Changing a nanobody against the ADP-ribose pyrophosphatase YjhB

The target is YjhB, a NUDIX family ADP-ribose pyrophosphatase from Sediminihabitans luteus. The binder is a nanobody of 120 residues. All structures and effects described here come from computation, and none has been measured in an experiment.

Target sequence, which may be one domain of the protein: MAGRDATVHRRGRVHEHHAPGWLPAGSRADVVRDPGGDVPSPTCLVRLLLERDGEVFCVPREDGATRLDLPTRVVGALDPQVVADALAREVVGHGARPELLGYVRNVVTTPDAGYPWPAPLAHFTVWAVRGVPAVAGTWVPVHDLRERHWWPLVGTV

Starting nanobody: QVQLQESGGGLVQAGGSLRLSCAASGSTLDLVAMGWYRQAPGKQRELVAHSIGGWRTDYADSVKGRFTISRDNAKNTVYLQMNSLKPEDTAVYYCNALLVGFDPSVTEYWGQGTQVTVSS

The site combines target strand residues, including L45, R47, T72 to V74 and F124, with loops carrying R61, E62 and R67, G114 to P118, and E147 to H149. The nanobody meets it with its binding loops, CDR1, CDR2 and CDR3. Numbering runs sequentially along each chain and follows no antibody scheme. Each variant is compared with the parent sequence, meaning the best design up to that point.

What happens on changing D to N at position 103, in CDR3?

Prediction: The variant is predicted to bind more tightly, and it becomes the parent sequence. Binder D103 lies against target R148, but its negative charge is close to that of target D69. N103 keeps the R148 contact and hydrogen bonds to the backbone of target E147 and H149, with further contact to H149. An amide is similar in size to the acid, carries no charge and can donate hydrogen bonds, so it probably relieves repulsion while fitting the loop better.

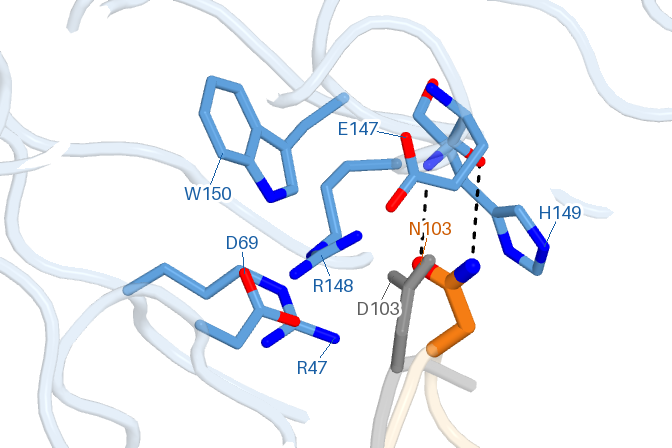
D to N at position 103, with the old side chain in gray, the new one in orange and target residues, including D69, E147, R148 and H149, in blue. These views use one predicted model apiece and draw its polar contacts as dashes; a bond that most other predictions lack is treated as absent in the text.

What follows from changing N to K at position 103, in CDR3?

Prediction: Much weaker binding is predicted, and the parent sequence stays. The variant yields no reliable bound arrangement, so its contacts cannot be read. Lysine might seem a good partner for target D69 or E147, but it gives up the amide and brings a long, positive side chain near target R47 and R148. A poor fit of length or charge is plausible, though uncertain.

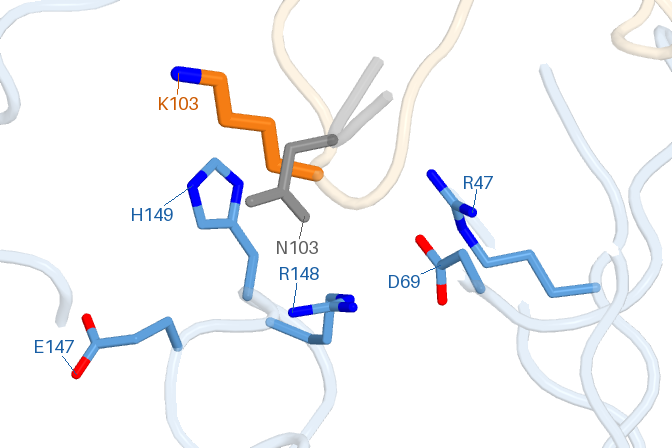
N to K at position 103, with target R47, D69, E147, R148 and H149.

What is the effect of changing D to N at position 30, in CDR1?

Prediction: This variant is predicted to bind more tightly, and the change is carried forward. Binder D30 forms a salt bridge with target R61. N30 gives that up, hydrogen bonds to target E62 and to the backbone of T72 and V74, and rests against V74. These bonds appear to be worth more than the charge pair, and a neutral residue may also sit more comfortably beside the acidic E62.

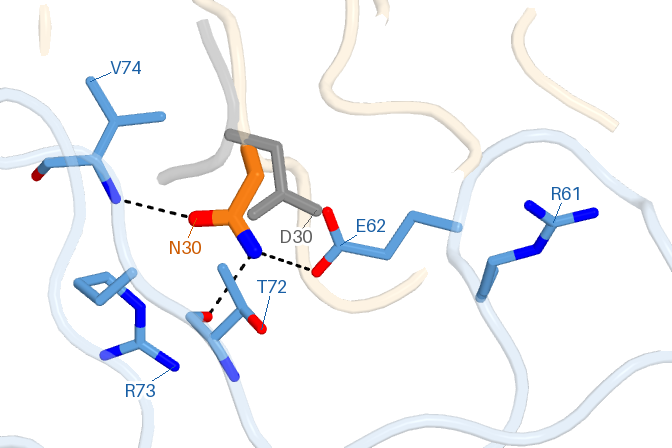
D to N at position 30, with target R61, E62, T72 and V74.

How does the design respond to changing L to F at position 98, in CDR3?

Prediction: It is predicted to bind much more weakly, so L98 stays. The leucine only grazes target P116, whereas F98 lies against it. Neighboring binder L99 moves from target E62 to D63. The added contact does not explain the loss, although the larger ring may disturb the base of CDR3.

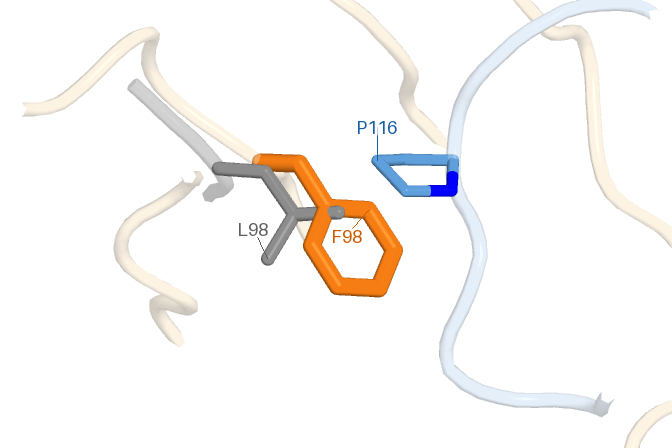
L to F at position 98, with target P116.

What happens on changing N to F at position 30, in CDR1?

Prediction: Predicted binding is much weaker, and the change is dropped. Binder F30 leans on target R61 and T72, but the hydrogen bonds of N30 to target E62, T72 and V74 disappear. A phenyl ring cannot make those bonds, and its bulk seems a poor substitute beside exposed backbone.

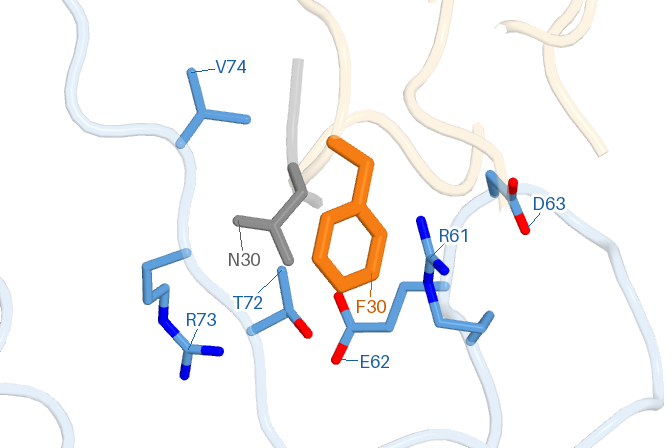
N to F at position 30, with target R61, E62, T72 and V74.

What follows from changing N to Q at position 30, in CDR1?

Prediction: The variant is predicted to bind more weakly, so N30 remains. Glutamine offers the same amide on a side chain one carbon longer, yet binder Q30 only brushes target E62, T72 and V74, without the hydrogen bonds. This suggests that the reach of the amide matters along with its chemistry.

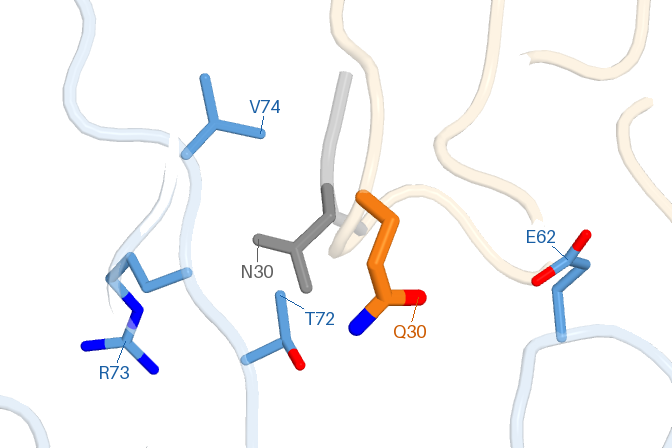
N to Q at position 30, with target E62, T72 and V74.

What is the effect of changing V to L at position 106, in CDR3?

Prediction: Weaker binding is predicted, and the parent sequence keeps V106. The valine touches target P116, and leucine reaches W117 as well. However, binder P104 loses its backbone hydrogen bond to target W117 and its contact with F124. The longer side chain may gain its contact by displacing a more useful part of the loop.

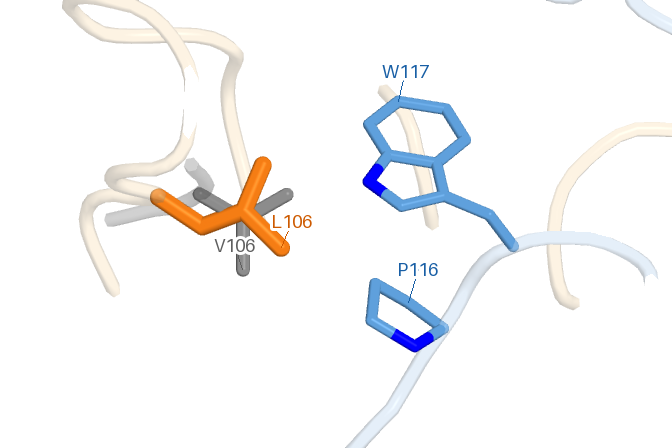
V to L at position 106, with target P116 and W117.

How does the design respond to changing P to D at position 104, in CDR3?

Prediction: It is predicted to bind more tightly and becomes the parent sequence. Binder P104 sits against target W22, F124 and H149, with a backbone hydrogen bond to W117. D104 keeps the F124 contact and the backbone bond, and adds a salt bridge with target R47 and a hydrogen bond to H149. The acid probably satisfies polar groups that proline cannot. Binder V100 also settles against target W117. An acid thus suits position 104 even though removing one helps at position 103, presumably because the two face different charges.

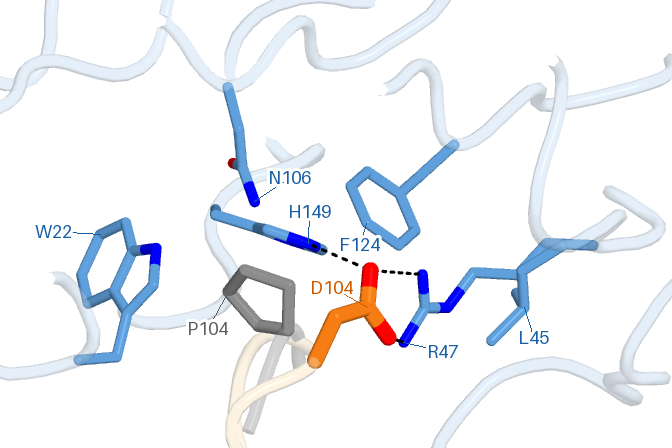
P to D at position 104, with target W22, R47, F124 and H149.

What happens on changing T to I at position 28, in CDR1?

Prediction: This variant is predicted to bind much more weakly and is set aside. Binder T28 makes only a glancing contact with target E62, and I28 has no lasting contact with the target. Binder N30 loses its hydrogen bond to the target T72 backbone and its contact with V74. The cost is probably indirect, through the shape of CDR1.

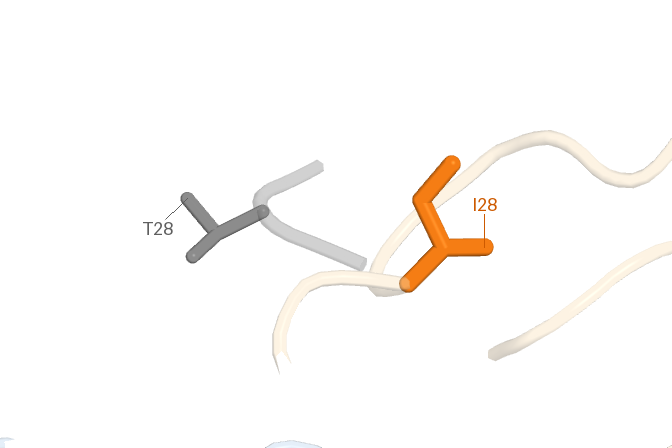
T to I at position 28, with the old binder laid onto the new pose and no target residue close enough to draw.

What follows from changing F to E at position 102, in CDR3?

Prediction: Predicted binding is about the same, and F102 is kept. The ring lies against target R67, E147 and R148, while E102 contacts target R61 instead, without a salt bridge. Binder N103 loses hydrogen bonds to target E147 and H149, and binder Y109 gains one to the target D63 backbone. The gains and losses may balance, and the ring appears dispensable.

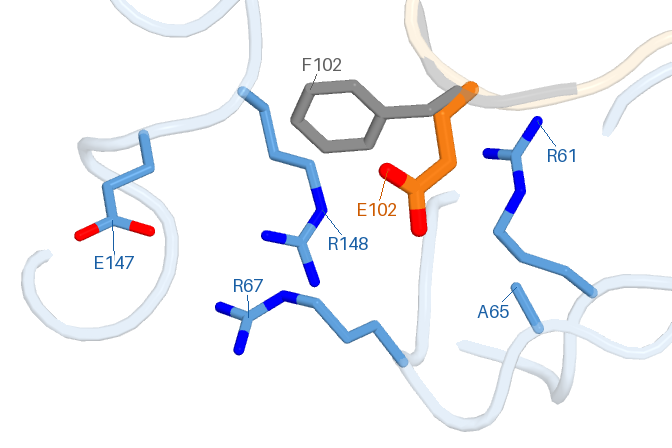
F to E at position 102, with target R61, R67, E147 and R148.

What is the effect of changing L to H at position 31, in CDR1?

Prediction: Much weaker binding is predicted, so L31 stays. Both residues make only faint contact with target V74. Elsewhere, binder N30 loses its contact with V74, and binder I52 and W55 lose their interactions with target P116. The leucine may support CDR1 and CDR2 in a way that a more polar ring cannot.

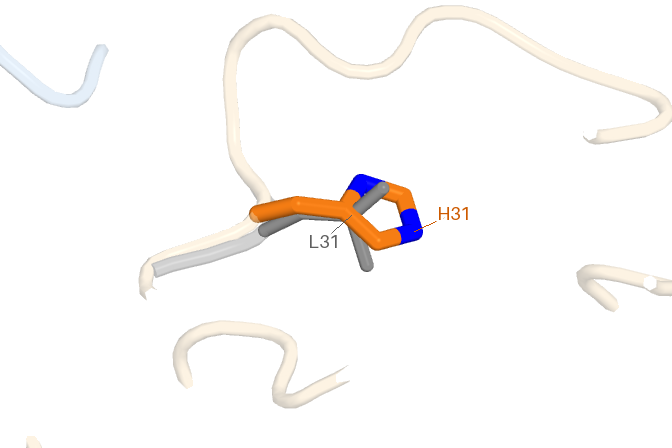
L to H at position 31, with no target residue close enough to draw.

How does the design respond to changing D to Y at position 104, in CDR3?

Prediction: It is predicted to bind much more weakly, and the change is dropped. Binder Y104 spreads over target L45, R47, V104, F124 and H149 and hydrogen bonds to R47. It lacks the salt bridge and the hydrogen bonds to target W117 and H149, and binder N103 loses touch with target W22. Broad contact apparently cannot replace a compact, charged fit.

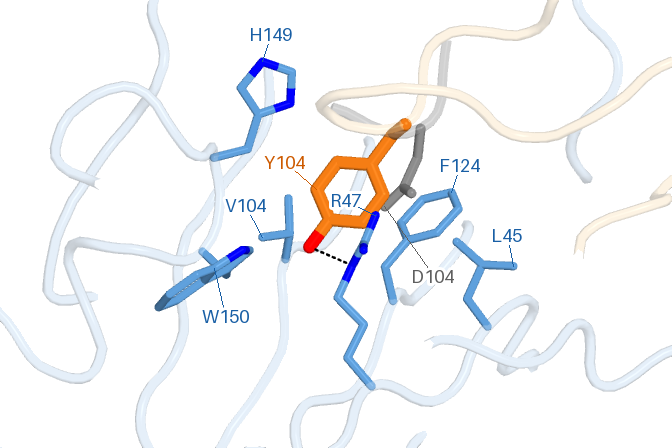
D to Y at position 104, with target L45, R47, V104, F124 and H149.

What happens on changing F to Y at position 102, in CDR3?

Prediction: Binding is predicted to be essentially unchanged, and the parent sequence stands. Binder Y102 keeps the contacts with target R67 and R148 and exchanges E147 for R61. Its hydroxyl adds no hydrogen bond to the target. Since glutamate also performs similarly, this position seems tolerant, perhaps because the flexible arginines around it can adjust.

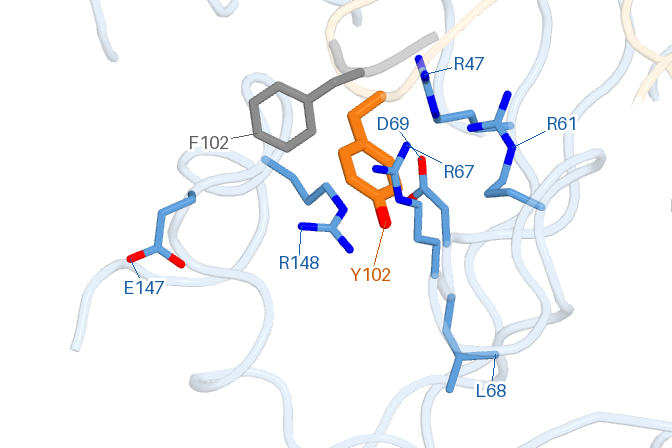
F to Y at position 102, with target R61, R67, E147 and R148.

What follows from changing L to Y at position 99, in CDR3?

Prediction: The variant is predicted to bind more weakly, so L99 remains. Both side chains rest against target E62, and tyrosine finds no new partner. Binder N30 loses its hold on target T72 and V74, which suggests that the ring crowds the neighboring CDR1 contact.

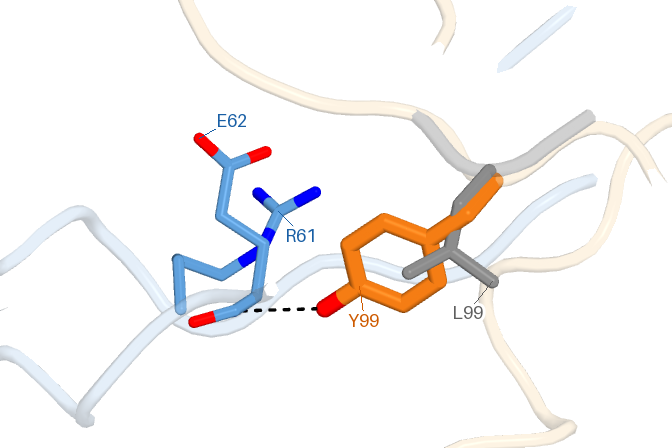
L to Y at position 99, with target R61 and E62.

What is the effect of changing D to G at position 104, in CDR3?

Prediction: Predicted binding is weaker, and D104 is kept. Binder G104 scarcely reaches target R47, and the salt bridge and the interactions with target W117, F124 and H149 are gone. New backbone hydrogen bonds from binder N103 to target D69 and H149 do not make up the difference. The acid's advantage over proline, tyrosine and glycine points to its charge and fit.

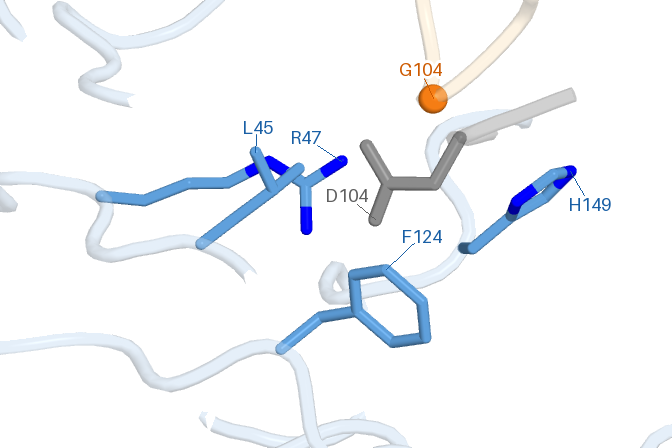
D to G at position 104, with target L45, R47, F124 and H149.

How does the design respond to changing R to V at position 56, in CDR2?

Prediction: It is predicted to bind much more weakly, so R56 stays. In the parent sequence the arginine only skims target Y115, although in the starting design it hydrogen bonds to the backbone of target Y115 and W117. V56 makes no consistent contact, and the nanobody shifts on the target. Binder W55 loses its hydrogen bond to the target P116 backbone, and binder N30 loses its hold on target T72 and V74. The arginine may help orient the binder more than its light contact suggests.

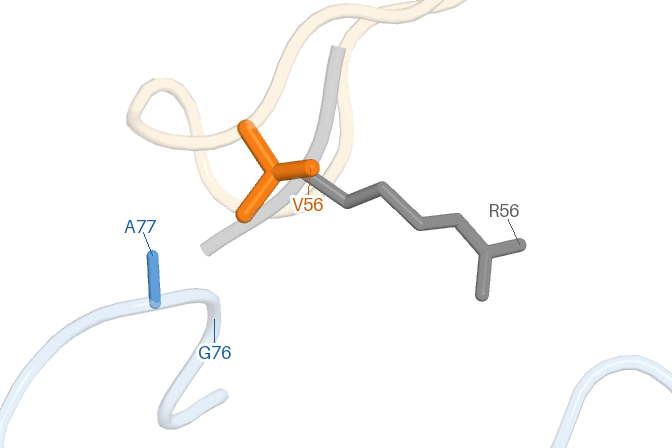
R to V at position 56, with the old binder laid onto the new pose and target G76 and A77 drawn.

The best design overall carries D to N at position 30, D to N at position 103 and P to D at position 104. It is predicted to bind much more tightly than the starting nanobody, and its interface is modelled with confidence.

Final nanobody: QVQLQESGGGLVQAGGSLRLSCAASGSTLNLVAMGWYRQAPGKQRELVAHSIGGWRTDYADSVKGRFTISRDNAKNTVYLQMNSLKPEDTAVYYCNALLVGFNDSVTEYWGQGTQVTVSS

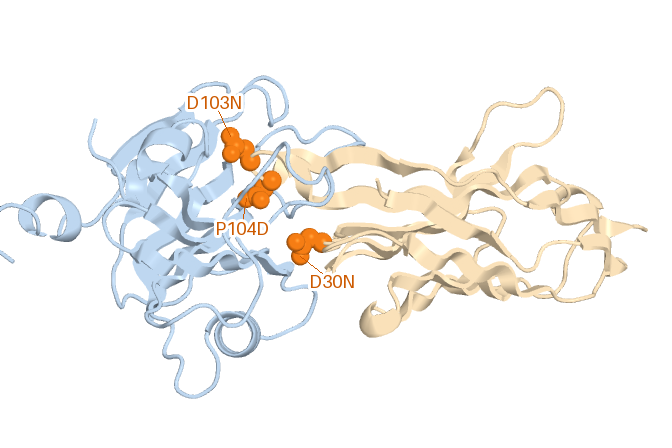
The whole final complex, with the target in pale blue, the binder in pale orange and the side chains that differ from the start as orange spheres.

For this target, the predictions favor short polar side chains matched to their neighbors. Binder position 30 prefers asparagine, which reaches the target backbone at T72. Position 103 also prefers asparagine, which bonds to the target loop from E147 to H149 without placing an acid beside D69. Position 104 prefers aspartate, paired with target R47 and H149. Nonpolar contact comes from binder V32, I52, W55, V100 and V106 around target P116 to P118, though of these only position 106 is tested. Position 102 accepts phenylalanine, tyrosine or glutamate.

The predictions disfavor either charge tried at position 103, aspartate, glutamine or phenylalanine in place of N30, and proline, tyrosine or glycine in place of D104. They also disfavor the larger side chains tried at positions 98, 99 and 106, even where these add contact. Binder T28, L31 and R56 make little direct contact, yet the replacement tried at each is predicted to weaken binding greatly, so a light contact does not mean that a position is free to change.